# Designing a minibinder for a Bacteroidota four-helix bundle protein

The target was a four-helix bundle protein from Bacteroidota, possibly one domain of a longer chain.

Target sequence: MKENVILKKTFDFSLNVIKYCELLHGQKKFVISNQLLRSGTSIGANTREAQNSESKNDFIHKFKIAAKEIEETNYWLLLCQHSESYPNCEDLIQN

The site was a largely helical face, with nonpolar side chains along its middle and polar or charged groups at its margins. The binder, 64 residues long, met it mainly through its second and third helices.

Starting binder sequence: DEIEKEVEEAAKELKETNPNSTVGLMKAFKAAIFYAEEIDKADDKDLEDLKKKVEEVLDKLLGQ

A model of the two together, with the target as the first chain:
């Protein structure tokens, strides 16, 4: 069911984050995997919550929360990118 | 008019990135937030109109 482009995009991103976090888990990189999973999937969750907002301030705020989670997710991915022996995550950062 | 110009510039930048990535998503969200805040300041539209306009902007930015 695809009714909202940003909901679809953030959902697909979340699925890709899950796949990468499973690779991290298989390589016993548990701490970063948990941080990345939380922040990466929170982007779509907050975007979905924005659709249910009851005020203009709440709507904008939820988008700002999602943007904050995007920044955090980017930071975790950059750490993975610059660490030895971490799986490739370039497509999650920019491709 | 100036708002629409900013949206057009954001769309141009998004064509050069993967919108399913943190860089692409950040550009989309920053543009949407900027647009929503400018509409809210310039116009006292209700919540549903704001949601619709933001969806339309995001559809243009990420559509296809």
């Amino acid at each position: 069911m695809k009714e909202n482009v940003i909901l679809k995009k953030t959902f697909d991103f979340s699925l890709n984050v899950i796949k990468y976090c499973e690779l991290l888990h298989g390589q016993k990189k548990f701490v970063i995997s948990n941080q990345l999973l939380r922040s990466g999937t929170s982007i779509g969750a907050n975007t979905r919550e924005a659709q249910n907002s009851e005020s203009k301030n709440d709507f904008i705020h939820k988008f700002k929360i999602a943007a904050k989670e995007i920044e955090e997710t980017n930071y975790w991915l950059l750490l993975c990118q610059h660490s030895e022996s971490y799986p490739n995550c370039e497509d999650l950062i920019q491709n | 008019d100036e708002i629409e110009k900013e949206v057009e510039e954001a769309a141009k930048e998004l064509k050069e990135t993967n919108p399913n990535s943190t860089v692409g998503l950040m550009k989309a969200f920053k543009a949407a937030i900027f647009y929503a805040e400018e509409i809210d300041k310039a116009d006292d539209k209700d919540l549903e109109d704001l949601k619709k306009k933001v969806e339309e902007v995001l559809d243009k930015l990420l559509g296809q």

All structures and outcomes here were computed, not measured, with each mutation's effect inferred from a model of the complex. Each trial was built on the best design so far, called the current lead, and compared with it.

## The nonpolar face and its flanking loops

The first trial was F29M. Binder F29, in helix 2, lay against target I6, T10, T47, F63, A66 and I70. After this mutation, the binder was predicted to bind about as before, and the current lead stood. Methionine lost target T10 and T47 but reached A67, suggesting that a flexible nonpolar chain could stand in for the ring.

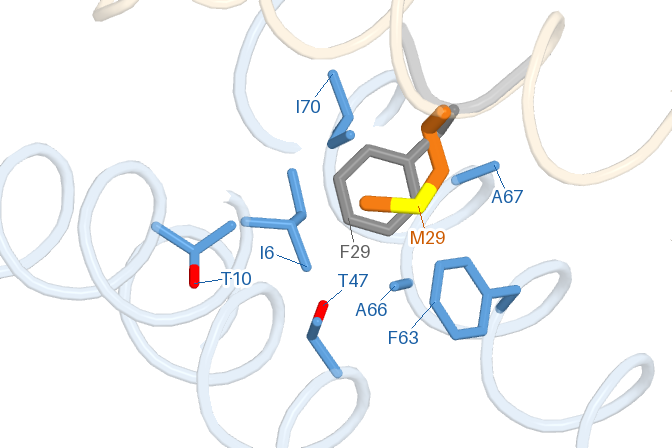
F29M beside target I6, F63, A66 and I70, with the old side chain gray, the new one orange and target residues blue. Here and below, any dashes link polar atoms that lie close in one sampled model; some don't hold up in repeat predictions, and the text doesn't count them.

Next came L47V in helix 3, where the leucine rested on target E54, S55 and K56. The predicted consequence was stronger binding, and this variant became the current lead. Valine kept the same partners, while binder K51 gained packing against target Q51. The shorter side chain may have let the helix settle more closely against this edge.

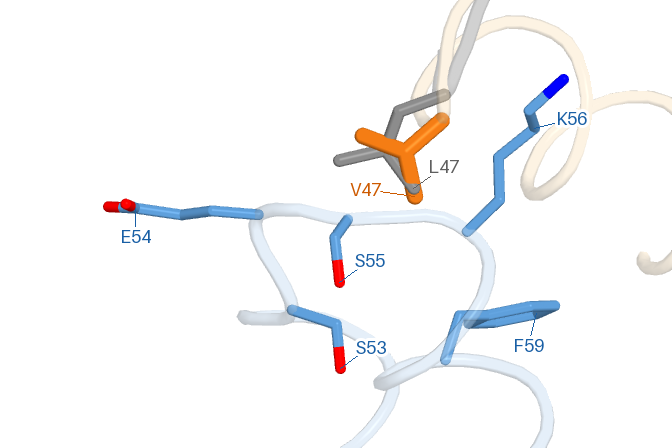
L47V with target E54, S55 and K56.

P19S altered a binder loop proline that only grazed target K9. Introducing serine was expected to raise binding, and the mutation was carried forward. S19 formed a hydrogen bond with that lysine, a plausible source of the gain, since proline's side chain has no polar group to offer.

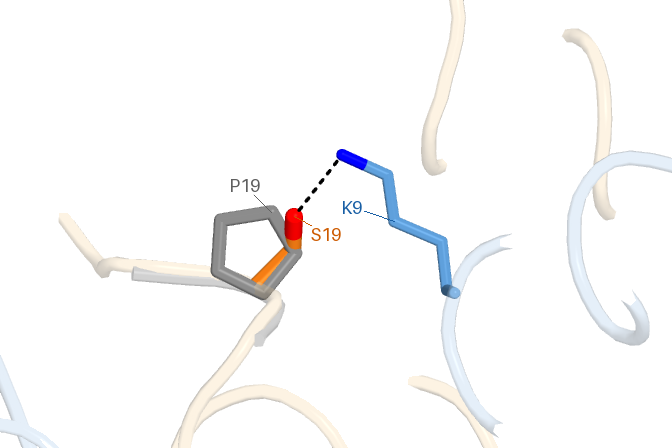
P19S with target K9.

The following trial was T22V in helix 2. The threonine touched target F13, I70, T73 and N74, and hydrogen-bonded to N74 and the backbone of L92 and I93. After T22V, the binder was predicted to hold about as well, so threonine stayed. Valine lost the bonds to target N74 and I93 but packed against L77 and I93. Nonpolar contact apparently compensated for the missing hydroxyl.

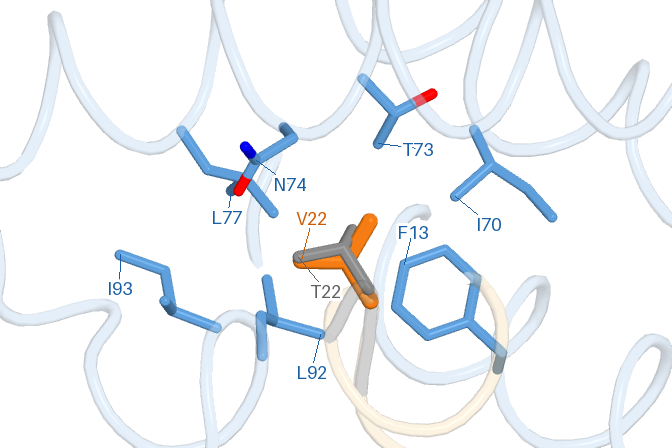
T22V with target F13, N74, L77 and I93.

L25I changed a helix 2 leucine lying against target F13 and I70. The modelled consequence was weaker binding, and the mutation was dropped. Isoleucine kept both partners and binder N20 gained a hydrogen bond to target K9, but binder S21 lost packing on target I93, as did binder T22 on target T73. Branching nearer the backbone may have displaced these neighbors.

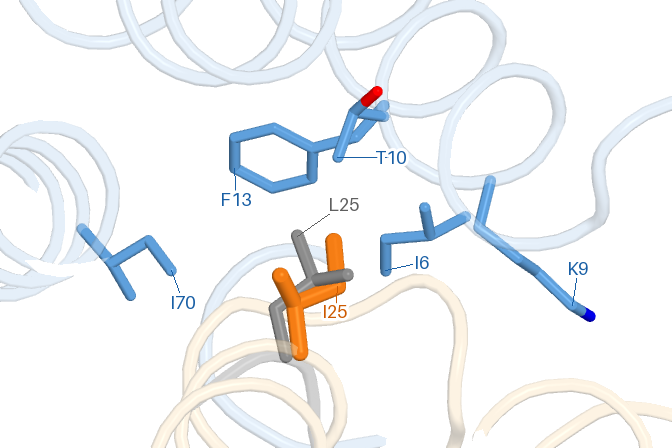
L25I with target F13 and I70.

A32L replaced a helix 2 alanine that touched target F63. Introducing leucine was predicted to lower binding, so alanine remained. L32 still met the ring, but binder L58 no longer did, and a backbone hydrogen bond between binder T22 and target I93 disappeared. The extra bulk probably crowded an already filled space.

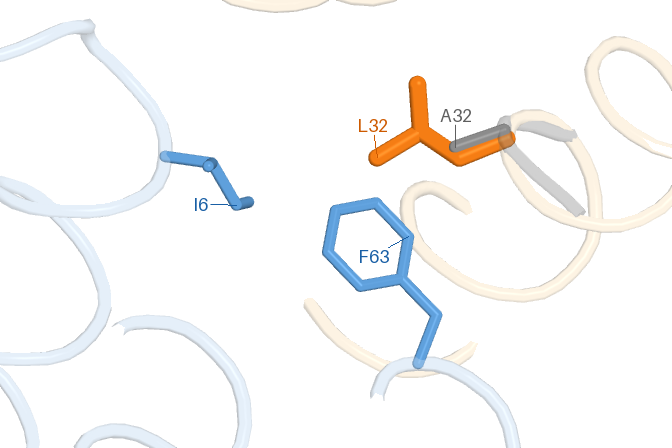
A32L with target I6 and F63.

N18K concerned a binder loop asparagine resting on target N95. After the mutation, computed binding was much the same, and the current lead was retained. Lysine also lay against target N95, and binder S19 gained packing on target K9, evidently without appreciable benefit.

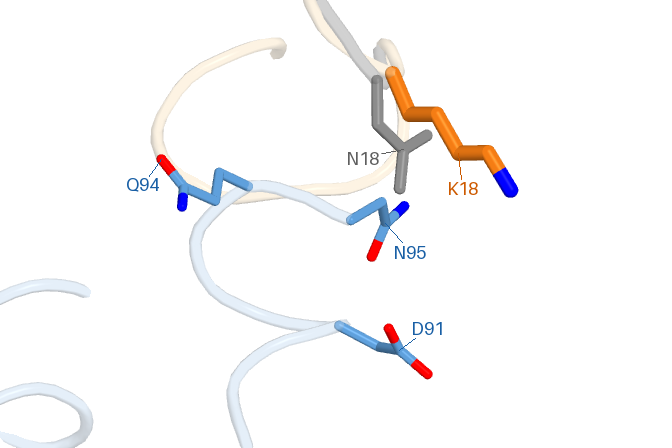
N18K with target D91, Q94 and N95.

A32F returned to the alanine facing target F63. The predicted consequence was a large loss of binding, and the variant was set aside. The new ring touched target F63, but binder V54 and L58 both lost contact with it. Together with A32L, this suggested that bulk at position 32 held helix 3 away from the target.

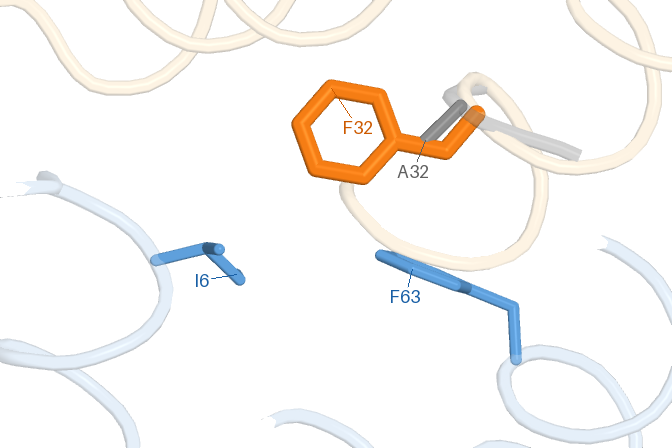
A32F with target I6 and F63.

## Around target K56, I60 and K64

One trial combined D40T, L50N and E55A. Binder D40, in helix 2, formed a salt bridge with target K56. In helix 3, L50 packed against target K56, F59 and I60, and E55 against target N4. Introducing these mutations was expected to lower binding sharply, and none was kept. T40 lacked the salt bridge, N50 touched only target K56, and A55 scarcely reached target N4. Lost nonpolar packing was a plausible cause, although the individual effects could not be separated.

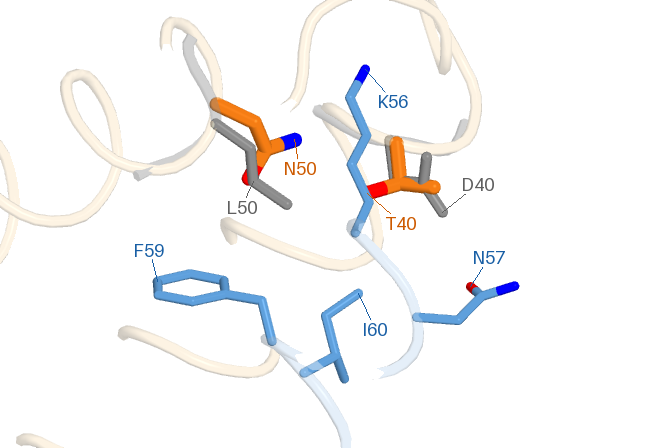
D40T and L50N with target K56, F59 and I60.

N18E, E37K and E48Y were also tested together. Binder N18 touched target N95, E37 in helix 2 packed on target I60 and paired with K64, and E48 in helix 3 brushed target S53. After these mutations, the binder was predicted to bind more loosely, and the current lead stood. E18 kept its contact, while Y48 had no stable partner. K37 still met target I60 but placed a positive charge beside K64, so repulsion may have contributed.

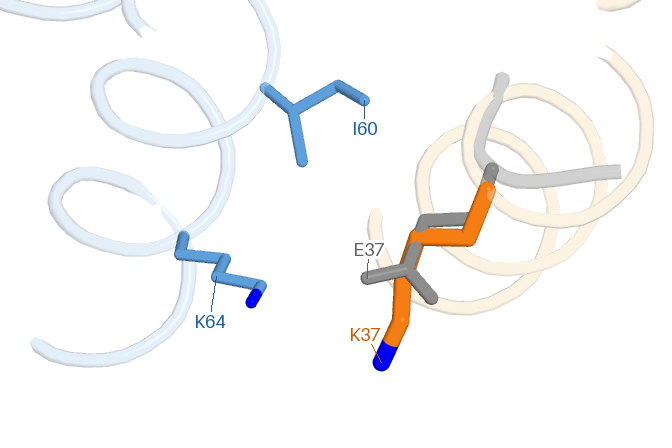
E37K with target I60 and K64.

K45V changed a binder loop residue whose backbone hydrogen-bonded to target K56. The modelled consequence was essentially preserved binding, and lysine stayed. Valine made the same bond, as was reasonable for a main-chain interaction. Elsewhere, a salt bridge between binder D59 and target K2 disappeared at little apparent cost.

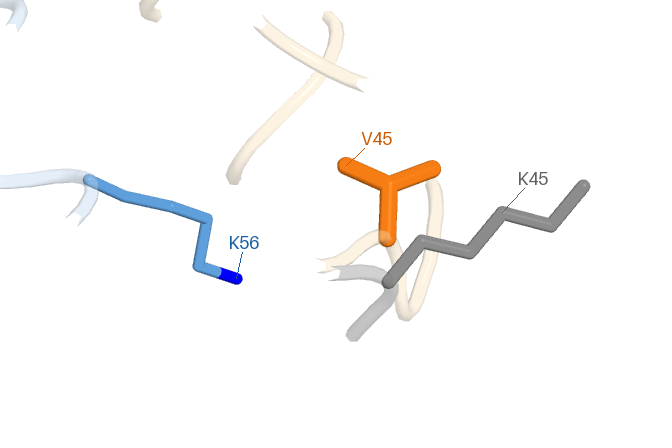
K45V with target K56.

The next set was E37A, L50M and K51F. Binder E37 contacted target I60 and K64, and L50 met target K56, F59 and I60. Binder K51, in helix 3, touched target F59 and hydrogen-bonded to the backbone of Q51 and S53. Introducing all three was predicted to reduce binding greatly, and they were discarded. The binder could not be placed reliably, so no new contacts could be read. Removing polar interactions from both helices may have played a part.

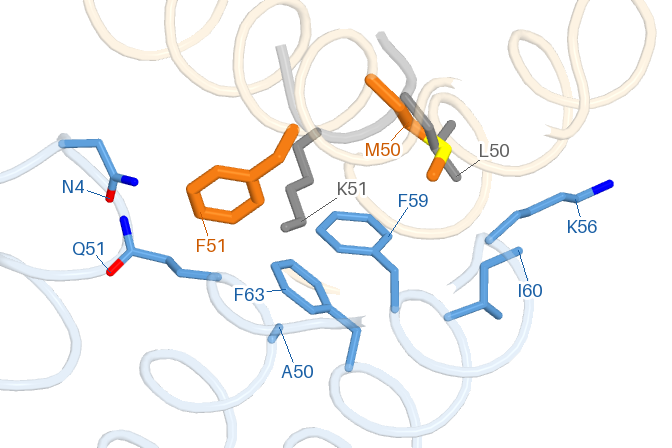
K51F and L50M with target Q51, K56, F59 and I60.

D40N neutralized the aspartate paired with target K56. After this mutation, predicted binding was about the same, and aspartate was retained. Asparagine hydrogen-bonded to the lysine and also touched target I60, suggesting that a neutral polar group could replace the charge.

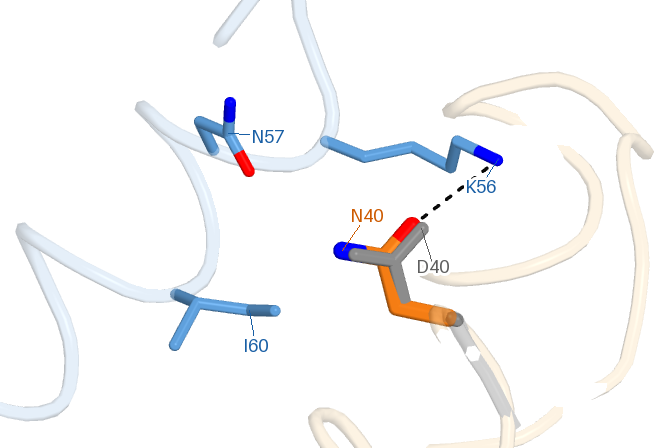
D40N with target K56, N57 and I60.

## Helix 2, the preceding loop and helix 3

Another trial joined L25P, E37N and E48Q. Binder L25 lay on target F13 and I70, E37 met target I60 and K64, and E48 grazed target S53. The computed consequence was far weaker binding, and the current lead was unchanged. No dependable arrangement of the complex emerged. Proline lacks the backbone NH used in helical hydrogen bonding and may have distorted helix 2, but it was not tested alone.

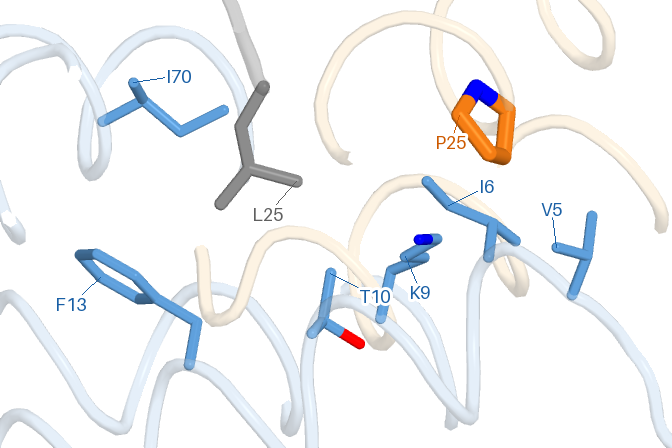
L25P, laid onto the earlier design's pose, with target F13 and I70.

T17V, N18K and D59E came next. In the binder loop, T17 had no consistent target contact and N18 touched target N95, while D59 in helix 3 formed a salt bridge with target K2. Introducing this set was expected to raise binding, and all three mutations entered the current lead. V17 still had no steady partner, K18 kept target N95, and E59 lost the salt bridge and only brushed target V5. Binder S19 gained packing on target K9, but it had also done so with N18K alone, to little effect. The contacts did not explain the improvement.

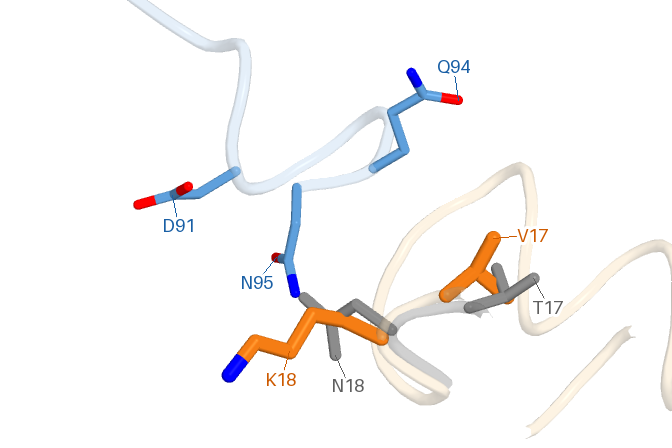
N18K and T17V with target D91, Q94 and N95.

T22V was then tried in this new background, where the threonine touched target F13, T73 and N74 and hydrogen-bonded to N74, L92 and I93. After the mutation, the binder was again predicted to bind much as before, so threonine stayed. Valine gave up the bonds to target N74 and I93 while adding packing on I70, L77 and I93, apparently another even exchange.

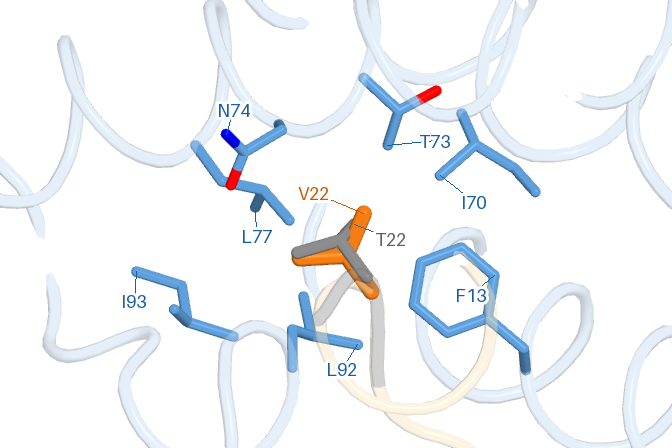
T22V with target I70, N74, L77 and I93.

L50A shortened the leucine spanning target K56, F59 and I60. The predicted consequence was greatly weakened binding, and leucine was kept. Alanine reached only target K56, and a new salt bridge from binder D44 to that lysine did not make up the loss. This single mutation pointed to the importance of covering target F59 and I60, which N50 had also failed to do.

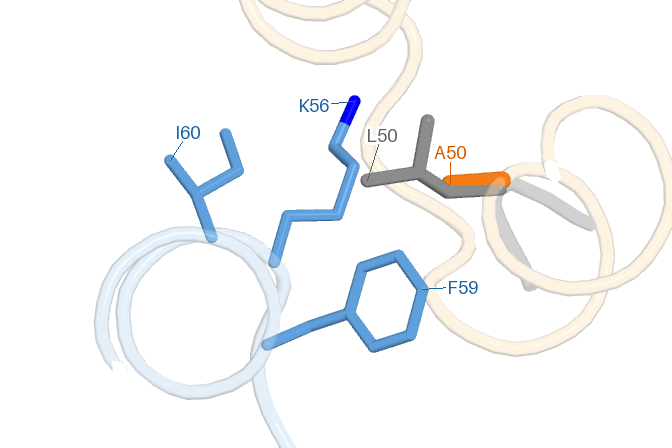
L50A with target K56, F59 and I60.

T22Y, L25Y and L50D were made together. Binder T22 sat against target F13, T73 and N74, L25 against target F13 and I70, and L50 against target K56, F59 and I60. Introducing them was predicted to lower binding drastically, and none was adopted. The binder's position became too uncertain to assign contacts. The tyrosines may have crowded the interface, and aspartate was probably ill suited to a nonpolar patch.

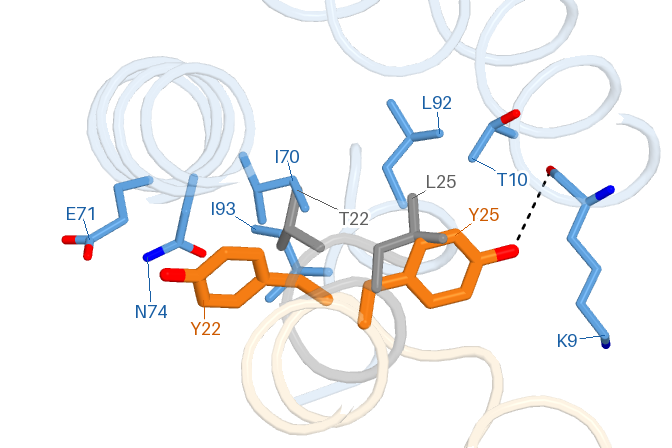
T22Y and L25Y with target I70, N74, L92 and I93.

M26S replaced a helix 2 methionine lying along target A67, I70 and E71. After this mutation, modelled binding remained about the same, and the current lead stood. Serine lost that packing but hydrogen-bonded to target E71, which may have offset the loss.

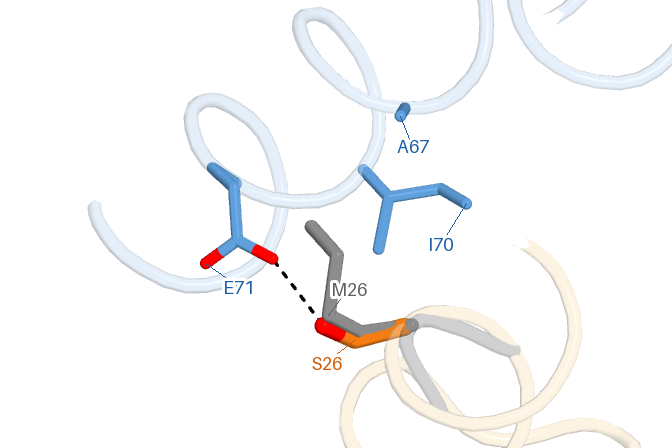
M26S with target A67, I70 and E71.

## The interface as a whole

The best design carried T17V, N18K, P19S, L47V and D59E. It was predicted to bind far better than the starting binder, and its interface was modelled with confidence.

Final binder sequence: DEIEKEVEEAAKELKEVKSNSTVGLMKAFKAAIFYAEEIDKADDKDVEDLKKKVEEVLEKLLGQ

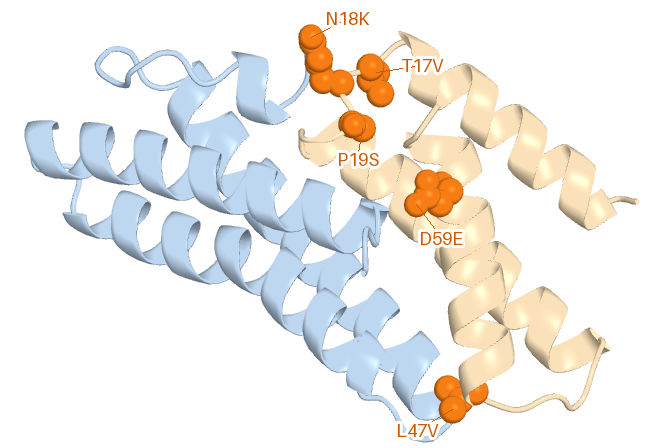
The whole final complex, with the target pale blue, the binder pale orange and side chains that differ from the start shown as orange spheres.

The predictions favored a closely fitted nonpolar core. At binder position 50, they favored leucine covering target F59 and I60. At 25, leucine suited target F13 and I70 better than isoleucine, and at 32, a small alanine left room for helix 3 to reach target F63. Position 29 accepted either phenylalanine or methionine.

At the margins, the predictions favored valine at binder position 47 and serine at 19, within hydrogen-bonding reach of target K9. Positions 18, 22, 26, 40 and 45 each tolerated an alternative. Keeping glutamate at 37, opposite target K64, appeared prudent, although it was only changed alongside other residues.

The clearest things to avoid were bulk at binder position 32 and a side chain too short to fill position 50. Combined mutations also cautioned, less directly, against a polar residue at 50, a positive charge at 37, proline at 25 and large rings at 22 and 25.